Swaps in an antibody Fv against BamE

The target is the outer membrane protein assembly factor BamE from Desulfosediminicola, possibly a single domain of it. Its site is mostly loops, bordered by helix and strand. All structures and binding effects here are computed, and nothing has been measured.

Target: MKIYPLIGFDDIQFGYTRTQVQDILGDPSFSEIIEFPDGGSTDSWIYEDSGIELNFDSEEKFRLTRITFSSENAQFEGVCVIGKSEKELLQKFPQLFLDESADEFGKSYEYPEKEASFWFVDGKVANFTLFVPFDDSGKNIIWPK

Starting Fv: VH: QVQLVQSGAELKKPGSSVKVSCKASGYTVTSEIMNWVKQAPGQGLEWIGRIFASRGRIHYNQDFKDKATLTVDKSTNTAYMELSSLRSEDTAVYYCARQNENGALDWGQGTLVTVSS VL: DIQMTQSPSTLSASVGDRVTITCKASENIVIALSWYQQKPGKAPKLLIYGADNLETGVPSRFSGSGSGTDFTLTISSLQPDDFATYYCGQNNKIPLTFGQGTKVEVK

In silico complex, binder last:
Amino acid sequence: MKIYPLIGFDDIQFGYTRTQVQDILGDPSFSEIIEFPDGGSTDSWIYEDSGIELNFDSEEKFRLTRITFSSENAQFEGVCVIGKSEKELLQKFPQLFLDESADEFGKSYEYPEKEASFWFVDGKVANFTLFVPFDDSGKNIIWPK
Amino acid sequence: QVQLVQSGAELKKPGSSVKVSCKASGYTVTSEIMNWVKQAPGQGLEWIGRIFASRGRIHYNQDFKDKATLTVDKSTNTAYMELSSLRSEDTAVYYCARQNENGALDWGQGTLVTVSS
Amino acid sequence: DIQMTQSPSTLSASVGDRVTITCKASENIVIALSWYQQKPGKAPKLLIYGADNLETGVPSRFSGSGSGTDFTLTISSLQPDDFATYYCGQNNKIPLTFGQGTKVEVK
Repeated sequence: MKIYPLIGFDDIQFGYTRTQVQDILGDPSFSEIIEFPDGGSTDSWIYEDSGIELNFDSEEKFRLTRITFSSENAQFEGVCVIGKSEKELLQKFPQLFLDESADEFGKSYEYPEKEASFWFVDGKVANFTLFVPFDDSGKNIIWPK
Repeated sequence: QVQLVQSGAELKKPGSSVKVSCKASGYTVTSEIMNWVKQAPGQGLEWIGRIFASRGRIHYNQDFKDKATLTVDKSTNTAYMELSSLRSEDTAVYYCARQNENGALDWGQGTLVTVSS
Repeated sequence: DIQMTQSPSTLSASVGDRVTITCKASENIVIALSWYQQKPGKAPKLLIYGADNLETGVPSRFSGSGSGTDFTLTISSLQPDDFATYYCGQNNKIPLTFGQGTKVEVK
């Protein structure tokens, strides 16, 4: 599995529709539509065997906007990051900074240049998420070509 | 080699504004985070804010959000910080500083802004 | 905001002395700490990043240690070029914050 920040992984890219993803990966192990408090929703698809979660946001016509990896074999920039402590992660990626919205339920570190975040549970990286990038105005999504 | 070259010293009157430039060479200014830092005479270092222009992300220290405006001109590879409504306490050396791949700062030479009463 | 407290504020030393400067963070910053040297009229210069990594071109007499909240910069044998002000700075969380500085001056 090859992971490409800002783009996607393998044959999957940000901006793909649910049908396009289904045609490539098949049915998810589990899916759930999750509604946001401020309106809009996301369709969350979980592929348990591969440790992948895909999010298709209603505000983007249910196109793929977030990809989360939890498999110990998933490599971020060539490094297996799942299970690393904060210290180990920061030794590999010293550009990361703590998300100011982190709370007592967990911490996340952000890598703005790569549009990635790393979520910690019990002091270890549990998963990392790729986000689709916004343009220089901060208002428009840059879909991969 | 990476270099940050800032504009020259400025002497300003209270109530005016100033725009400090930071010309980058050796890399594309929009592709990395650029920070701005204030050092008042005889004082330590105070972070003003940062800009990541290729993603439209700007973060300000709360103390400077009504004072400083950060921009980038990609065509000249130059970052700018504008200070508005200048007062005597704005007298300081102002640094641009890029965040390098090791999470630390690489600094420009500094720009002295003096606000005369 | 993360408060960074350096100790001592001023240090008098002679060439050849071992110099130790401490930096304490008000909350855990893991290893997200850098040390900078500043001489009068000059920009700060990076010495140490990630708490204990020596920046390229910095003499090996400089070293850093620590993690969490307590950090140390050590100069093993002070040289004439080392009389300067030293700052720690954290990059774990915005706003970025700096210690108040430690001036190392000739005894």

Binder residues are marked HC (heavy chain) or LC (light chain) and numbered sequentially along each chain; unmarked residues are the target's. Initially, CDR-L1 lies on the helix carrying Lys87 and Leu90, CDR-L3 meets Leu98 and Tyr109, and CDR-H2 covers Phe97, Pro112 and Glu115. Each candidate is built on and compared with the template, the best design so far.

The first candidate is HC Met34→Ile/LC Asn92→Tyr. HC Met34 has no steady contact, while LC Asn92, in CDR-L3, hydrogen-bonds to Tyr109 and, backbone to backbone, to Leu98. Computed for this pair: much weaker binding. The tyrosine keeps the backbone bond, packs against Leu98 and Tyr109, and hydrogen-bonds to Glu86 and Lys107, while HC Arg57 trades Glu115 for Glu110. The added contacts leave the loss unexplained.

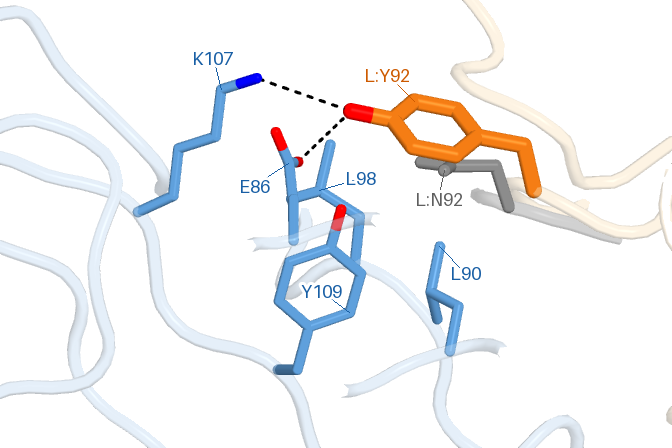
LC Asn92→Tyr near Glu86, Leu98, Lys107 and Tyr109, with the old side chain gray, the new one orange and target residues blue. In every panel, a dashed line is a polar contact in that particular model; the text follows the consensus of the predictions, so the two can differ.

Next is HC Ile33→Lys/HC Arg55→Ile. HC Ile33, in CDR-H1, rests on Pro112; HC Arg55, in CDR-H2, lies against Leu6 and Pro133 and salt-bridges Glu115. Binding with these swaps is predicted to worsen sharply. No reliable pose emerges. Putting a charge against proline while removing a partner for Glu115 may spoil both contacts.

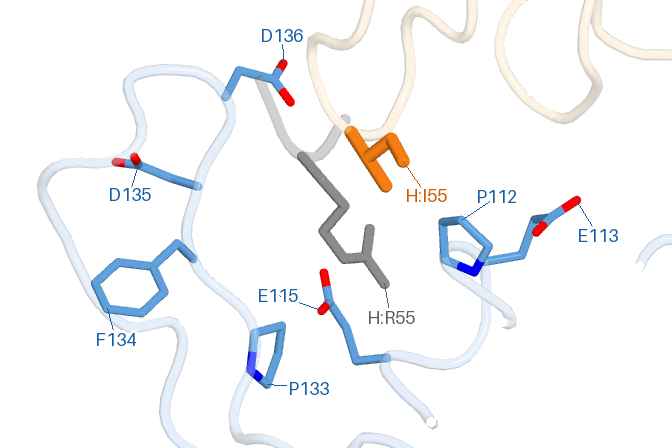
HC Arg55→Ile near Glu115 and Pro133.

In HC Phe52→Tyr/HC Arg57→Lys/LC Ile94→Val, the CDR-H2 phenylalanine covers Pro112 and Glu113, the arginine pairs with Glu115, and the isoleucine grazes Glu100. Should the binder carry all three, its predicted affinity will fall. The tyrosine adds a hydrogen bond to the Glu113 backbone and the lysine keeps the salt bridge, so the cause is unclear, though HC Arg55 leaves Pro133.

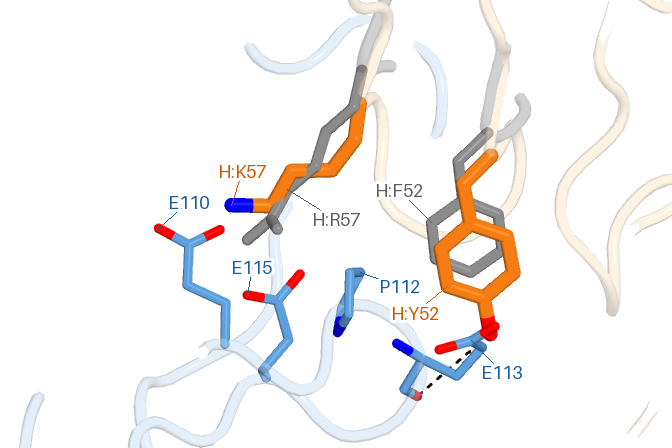
HC Phe52→Tyr/HC Arg57→Lys near Pro112, Glu113 and Glu115.

HC Phe52→Leu/LC Asn92→His revisits the ring on Pro112 and Glu113 and the amide bonded to Tyr109. Computed for these swaps: tighter binding. The leucine covers the same residues, and the histidine keeps the Leu98 backbone bond while packing against Leu98 and Tyr109. HC Arg55 loses its salt bridge, but HC Arg57 adds Glu110 and Pro112, and HC Gln99 bonds to the Gln95 backbone. Mid-sized side chains may let both chains settle better, though neither swap is tested alone. This becomes the template.

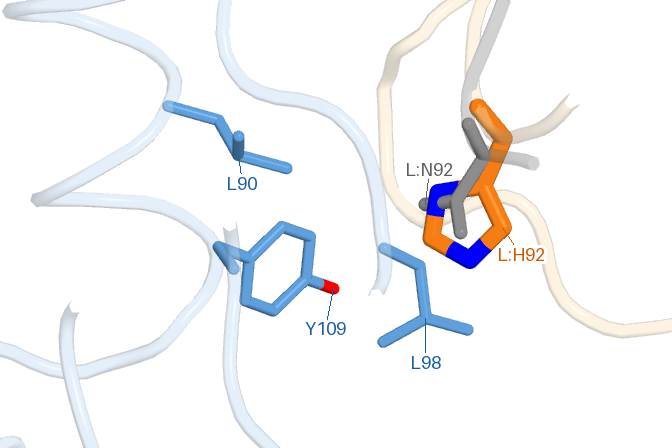
LC Asn92→His near Leu90, Leu98 and Tyr109.

HC Arg57→Ile/HC Gly103→Ser/LC Leu96→Phe alters the arginine bridging Glu110 and Glu115, a CDR-H3 glycine skimming Pro94 and Gln95, and a leucine against Phe97. Binding with this set is expected to worsen greatly. The model cannot place the Fv with confidence. Lost charge pairing is a plausible cause, as is crowding from the larger side chains.

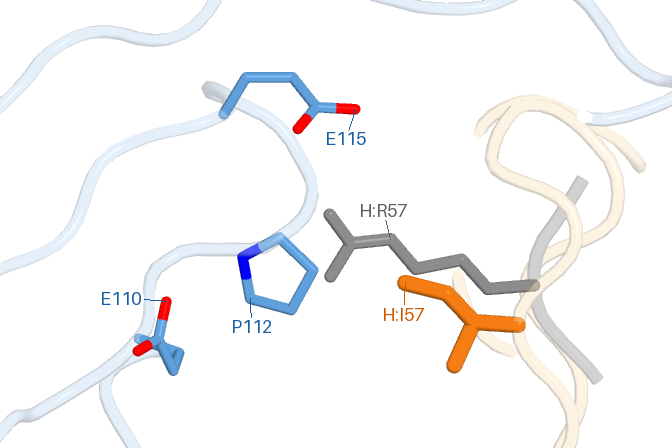
HC Arg57→Ile near Glu110, Pro112 and Glu115.

In HC Ser31→Val/HC Gly103→Asp/LC Asn91→Asp, the serine brushes Glu113, the glycine sits by Pro94 and Gln95, and the CDR-L3 asparagine hydrogen-bonds to the Pro94 backbone. Should the binder carry these, its modelled affinity will fall steeply. The pose is uncertain. Aspartate cannot donate a hydrogen bond to a backbone carbonyl, and burying acids here is probably costly.

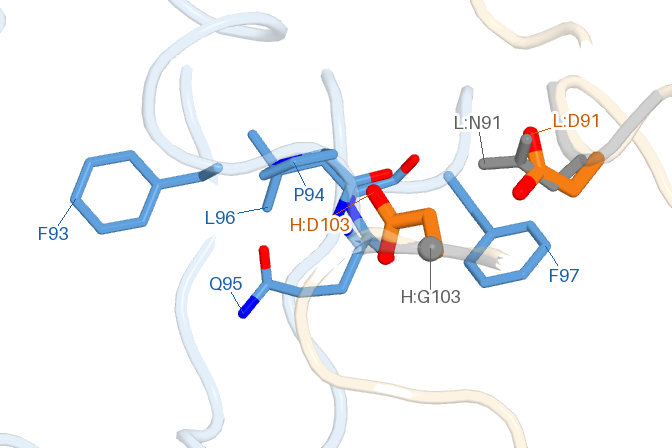
LC Asn91→Asp/HC Gly103→Asp, laid onto the template's pose, near Pro94, Gln95 and Phe97.

HC Leu52→Tyr/LC His92→Leu replaces the leucine on Pro112 and Glu113 and the histidine on Leu98 and Tyr109. Computed for this combination: weaker binding. Both new residues keep those contacts and HC Arg55 regains its salt bridge, but HC Arg57 leaves Pro112, HC Gln99 loses its Gln95 bond, and LC Leu96 leaves Phe97. The changed shapes may unsettle their neighbors.

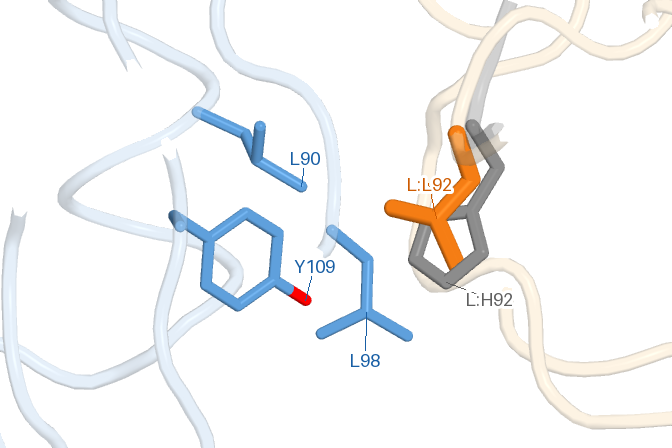
LC His92→Leu near Leu90, Leu98 and Tyr109.

HC Gly103→Thr/LC Asn91→Ile returns to the glycine beside Pro94 and the amide bonded to its backbone. Binding with this pair is predicted to worsen severely. No dependable pose is found. Isoleucine cannot make the side-chain bond, and there may be little room beside this loop for anything larger than glycine.

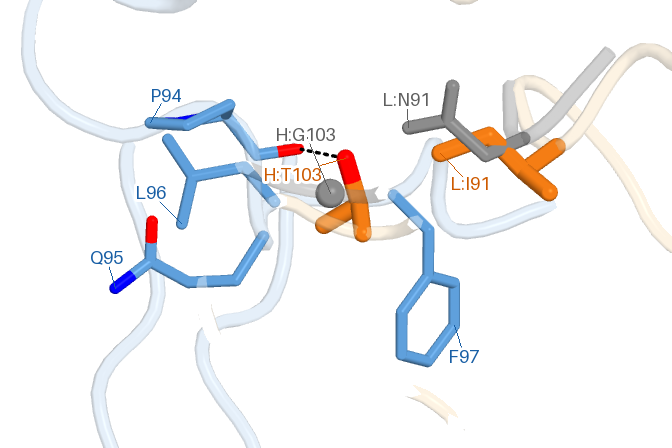
HC Gly103→Thr/LC Asn91→Ile near Pro94, Gln95 and Phe97.

In HC Arg55→Lys/HC Asn102→Thr, the arginine lies against Leu6 and Glu115, and the CDR-H3 asparagine just reaches Pro94. Should the binder carry both, its expected affinity will drop a long way. The lysine keeps Glu115 but misses Leu6, the threonine stays peripheral, and HC Gln99 loses its bond. Arginine's reach may matter beyond its charge, though these changes seem small for such a loss.

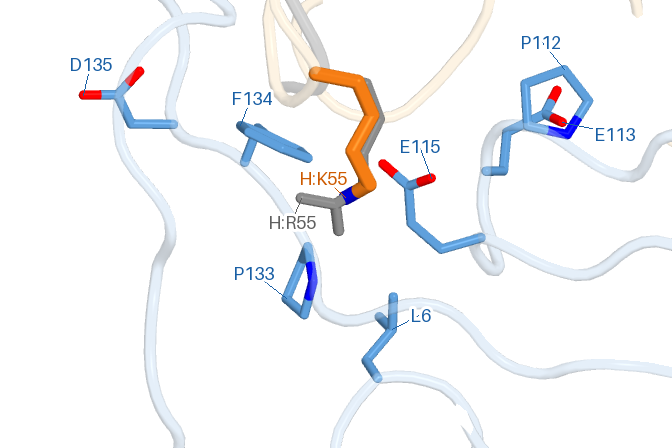
HC Arg55→Lys near Leu6 and Glu115.

HC Arg57→Pro/LC Lys93→Asn changes the arginine on Glu110, Pro112 and Glu115, and a lysine grazing Phe97 and Leu98. Computed for the two: weaker binding. The proline makes no steady contact and the asparagine stays marginal. HC Arg55 picks up Pro133 and the Glu113 backbone, which apparently does not repay the lost salt bridges.

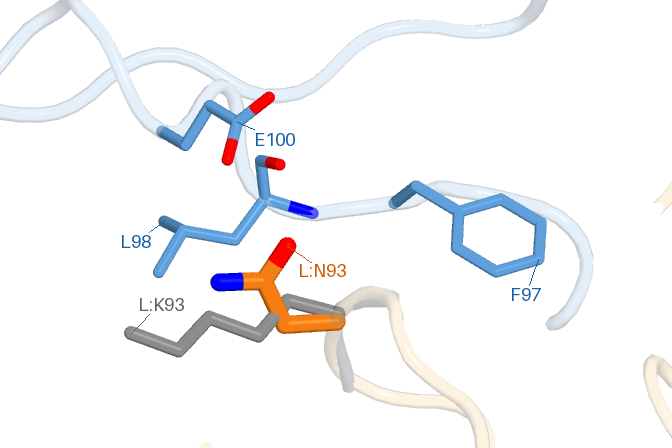
LC Lys93→Asn near Phe97, Leu98 and Glu100.

In HC Ile33→Phe/HC Asn100→Tyr, the isoleucine now rests on Glu113 and the CDR-H3 asparagine brushes Gln95. Binding with these swaps worsens in the model. The phenylalanine spans Pro112 and Glu113, but the tyrosine gains nothing. HC Gln99 loses Gln95 and Phe97, and LC Leu96 also leaves Phe97, suggesting that the added bulk displaces nearby side chains.

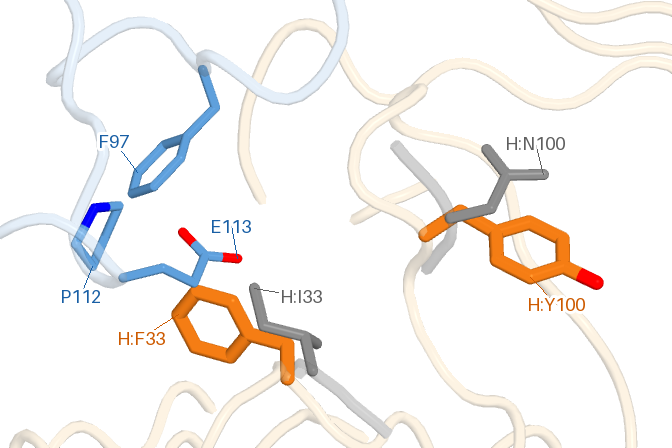
HC Ile33→Phe/HC Asn100→Tyr near Phe97, Pro112 and Glu113.

HC Leu52→Lys/LC Ile94→Arg puts charges where nonpolar residues meet Pro112, Glu113 and Phe97. Should the binder carry them, its predicted affinity will fall sharply. Both keep the same neighbors without forming a salt bridge, so they probably pay for shedding water and get little back.

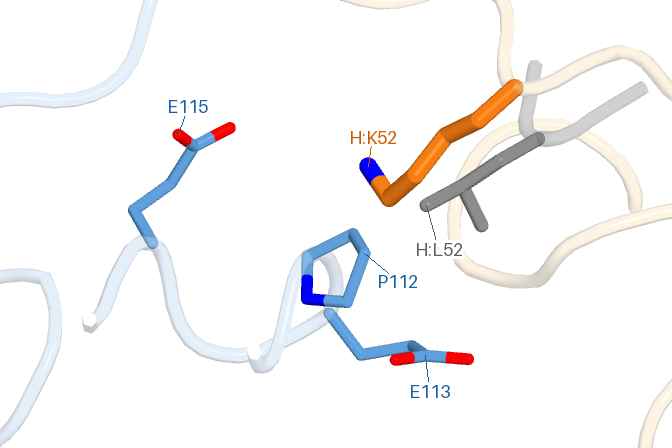
HC Leu52→Lys near Pro112, Glu113 and Glu115.

HC Gly56→Arg/HC Asn100→Pro/HC Glu101→Arg alters light contacts: the glycine's with Asp135 and Asp136, the others' around Gln95. Computed for this trio: far weaker binding. HC Arg56 pairs with neither aspartate, and although HC Arg101 hydrogen-bonds to Tyr111, the HC Gln99 bond and LC Leu96 packing disappear. Proline may distort CDR-H3.

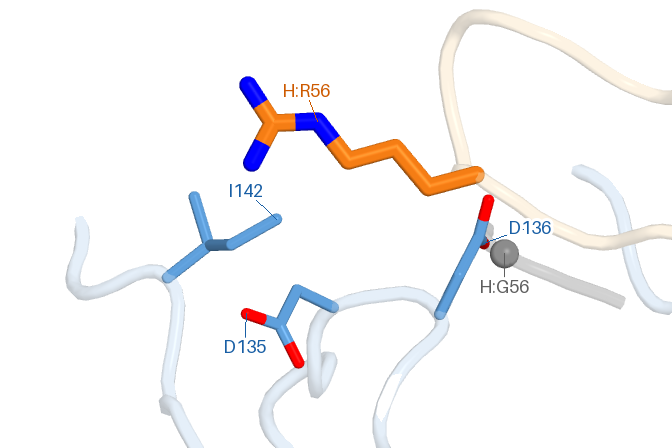
HC Gly56→Arg near Asp135 and Asp136.

In HC Leu52→Phe/HC Gly56→Asp/HC Gly103→Glu, the leucine covers Pro112 and Glu113, and the glycines skim Asp135 and Asp136, and Pro94 and Gln95, respectively. Binding with this set is expected to worsen greatly. The Fv lands elsewhere, with the glutamate salt-bridging Arg18 and the phenylalanine on Gln20, Asp23 and Ile24. Charge repulsion and crowding may disfavor the original site.

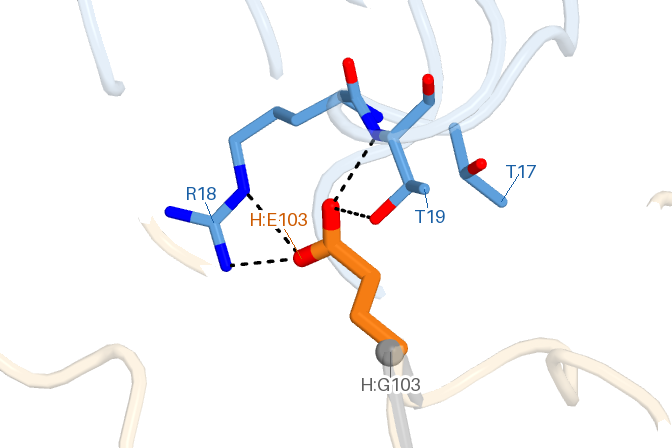
HC Gly103→Glu near Thr17, Arg18 and Thr19, with the old binder laid onto the new pose.

HC Gly56→Ser/LC Asn91→Ala changes the glycine beside Asp136 and the asparagine bonded to Pro94. Should the binder carry both, its computed affinity will fall. The serine hydrogen-bonds to the backbone from Asp136 to Gly138, but the alanine cannot bond to Pro94, and the HC Gln99 bond and LC Leu96 packing go too. Those central losses may outweigh a gain at the rim.

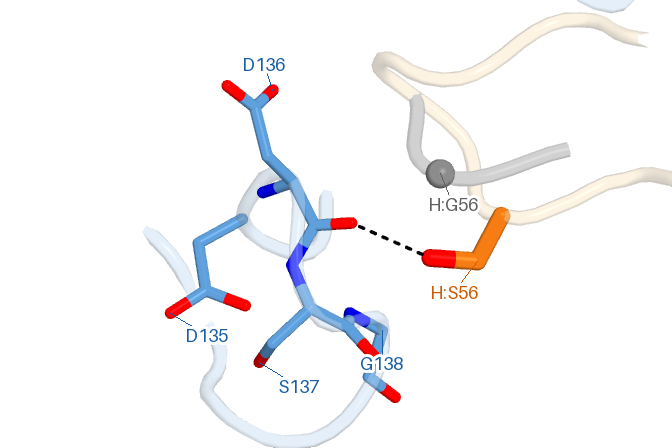
HC Gly56→Ser near Asp136, Ser137 and Gly138.

In HC Ile33→Phe/HC Gln99→Leu/HC Asn100→Met, the isoleucine rests on Glu113, the glutamine bonds to Gln95 and lies against Phe97, and the asparagine brushes Gln95. Computed for these three: tighter binding. The phenylalanine spans Pro112 and Glu113. The leucine makes little contact, but the methionine's backbone bonds to Gln95 and HC Glu101 packs there. HC His59 meets Phe97 as HC Arg50 and LC Leu96 leave it, and HC Arg57 loses Glu110. Since the same phenylalanine fared worse alongside HC Tyr100, the gain probably depends on the CDR-H3 swaps. All three are kept.

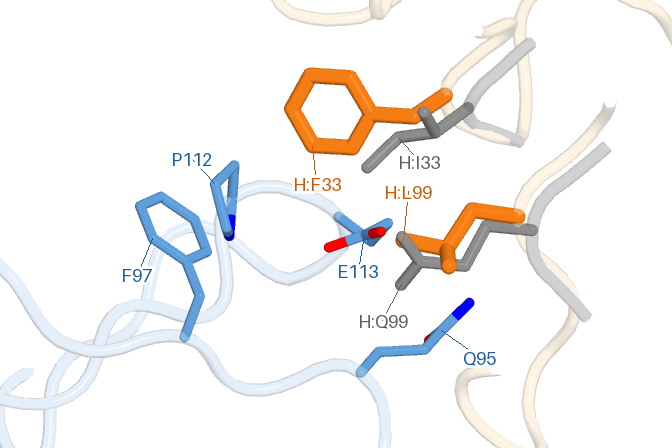
HC Ile33→Phe/HC Gln99→Leu near Gln95, Phe97, Pro112 and Glu113.

That candidate is the best overall, with a confidently modelled interface and far better predicted binding than the start. It carries HC Ile33→Phe/HC Phe52→Leu/HC Gln99→Leu/HC Asn100→Met/LC Asn92→His.

Final Fv: VH: QVQLVQSGAELKKPGSSVKVSCKASGYTVTSEFMNWVKQAPGQGLEWIGRILASRGRIHYNQDFKDKATLTVDKSTNTAYMELSSLRSEDTAVYYCARLMENGALDWGQGTLVTVSS VL: DIQMTQSPSTLSASVGDRVTITCKASENIVIALSWYQQKPGKAPKLLIYGADNLETGVPSRFSGSGSGTDFTLTISSLQPDDFATYYCGQNHKIPLTFGQGTKVEVK

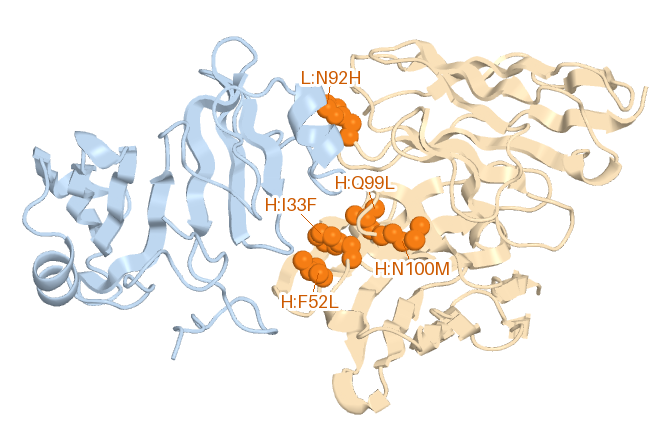
The whole final complex, with the target pale blue, the binder pale orange and side chains that differ from the start as orange spheres.

Because the swaps come in groups, advice on any single position is an inference. The predictions favor nonpolar cover for Pro112 and Glu113 from HC Phe33 and HC Leu52, with arginines at HC 55 and HC 57 beside Glu115. They favor histidine at LC 92, packed against Leu98 and Tyr109, and a CDR-H3 that holds Gln95, best seen with HC Leu99 and HC Met100. LC Val30 and LC Ile31 supply nonpolar packing on the helix, though neither is varied.

The predictions also favor keeping glycine at HC 103 and a hydrogen-bond donor, asparagine, at LC 91, both beside Pro94. They disfavor unpaired charges against Pro112 or Phe97, tyrosine at HC 52 or LC 92, replacing HC Gly56, and proline at HC 57 or HC 100.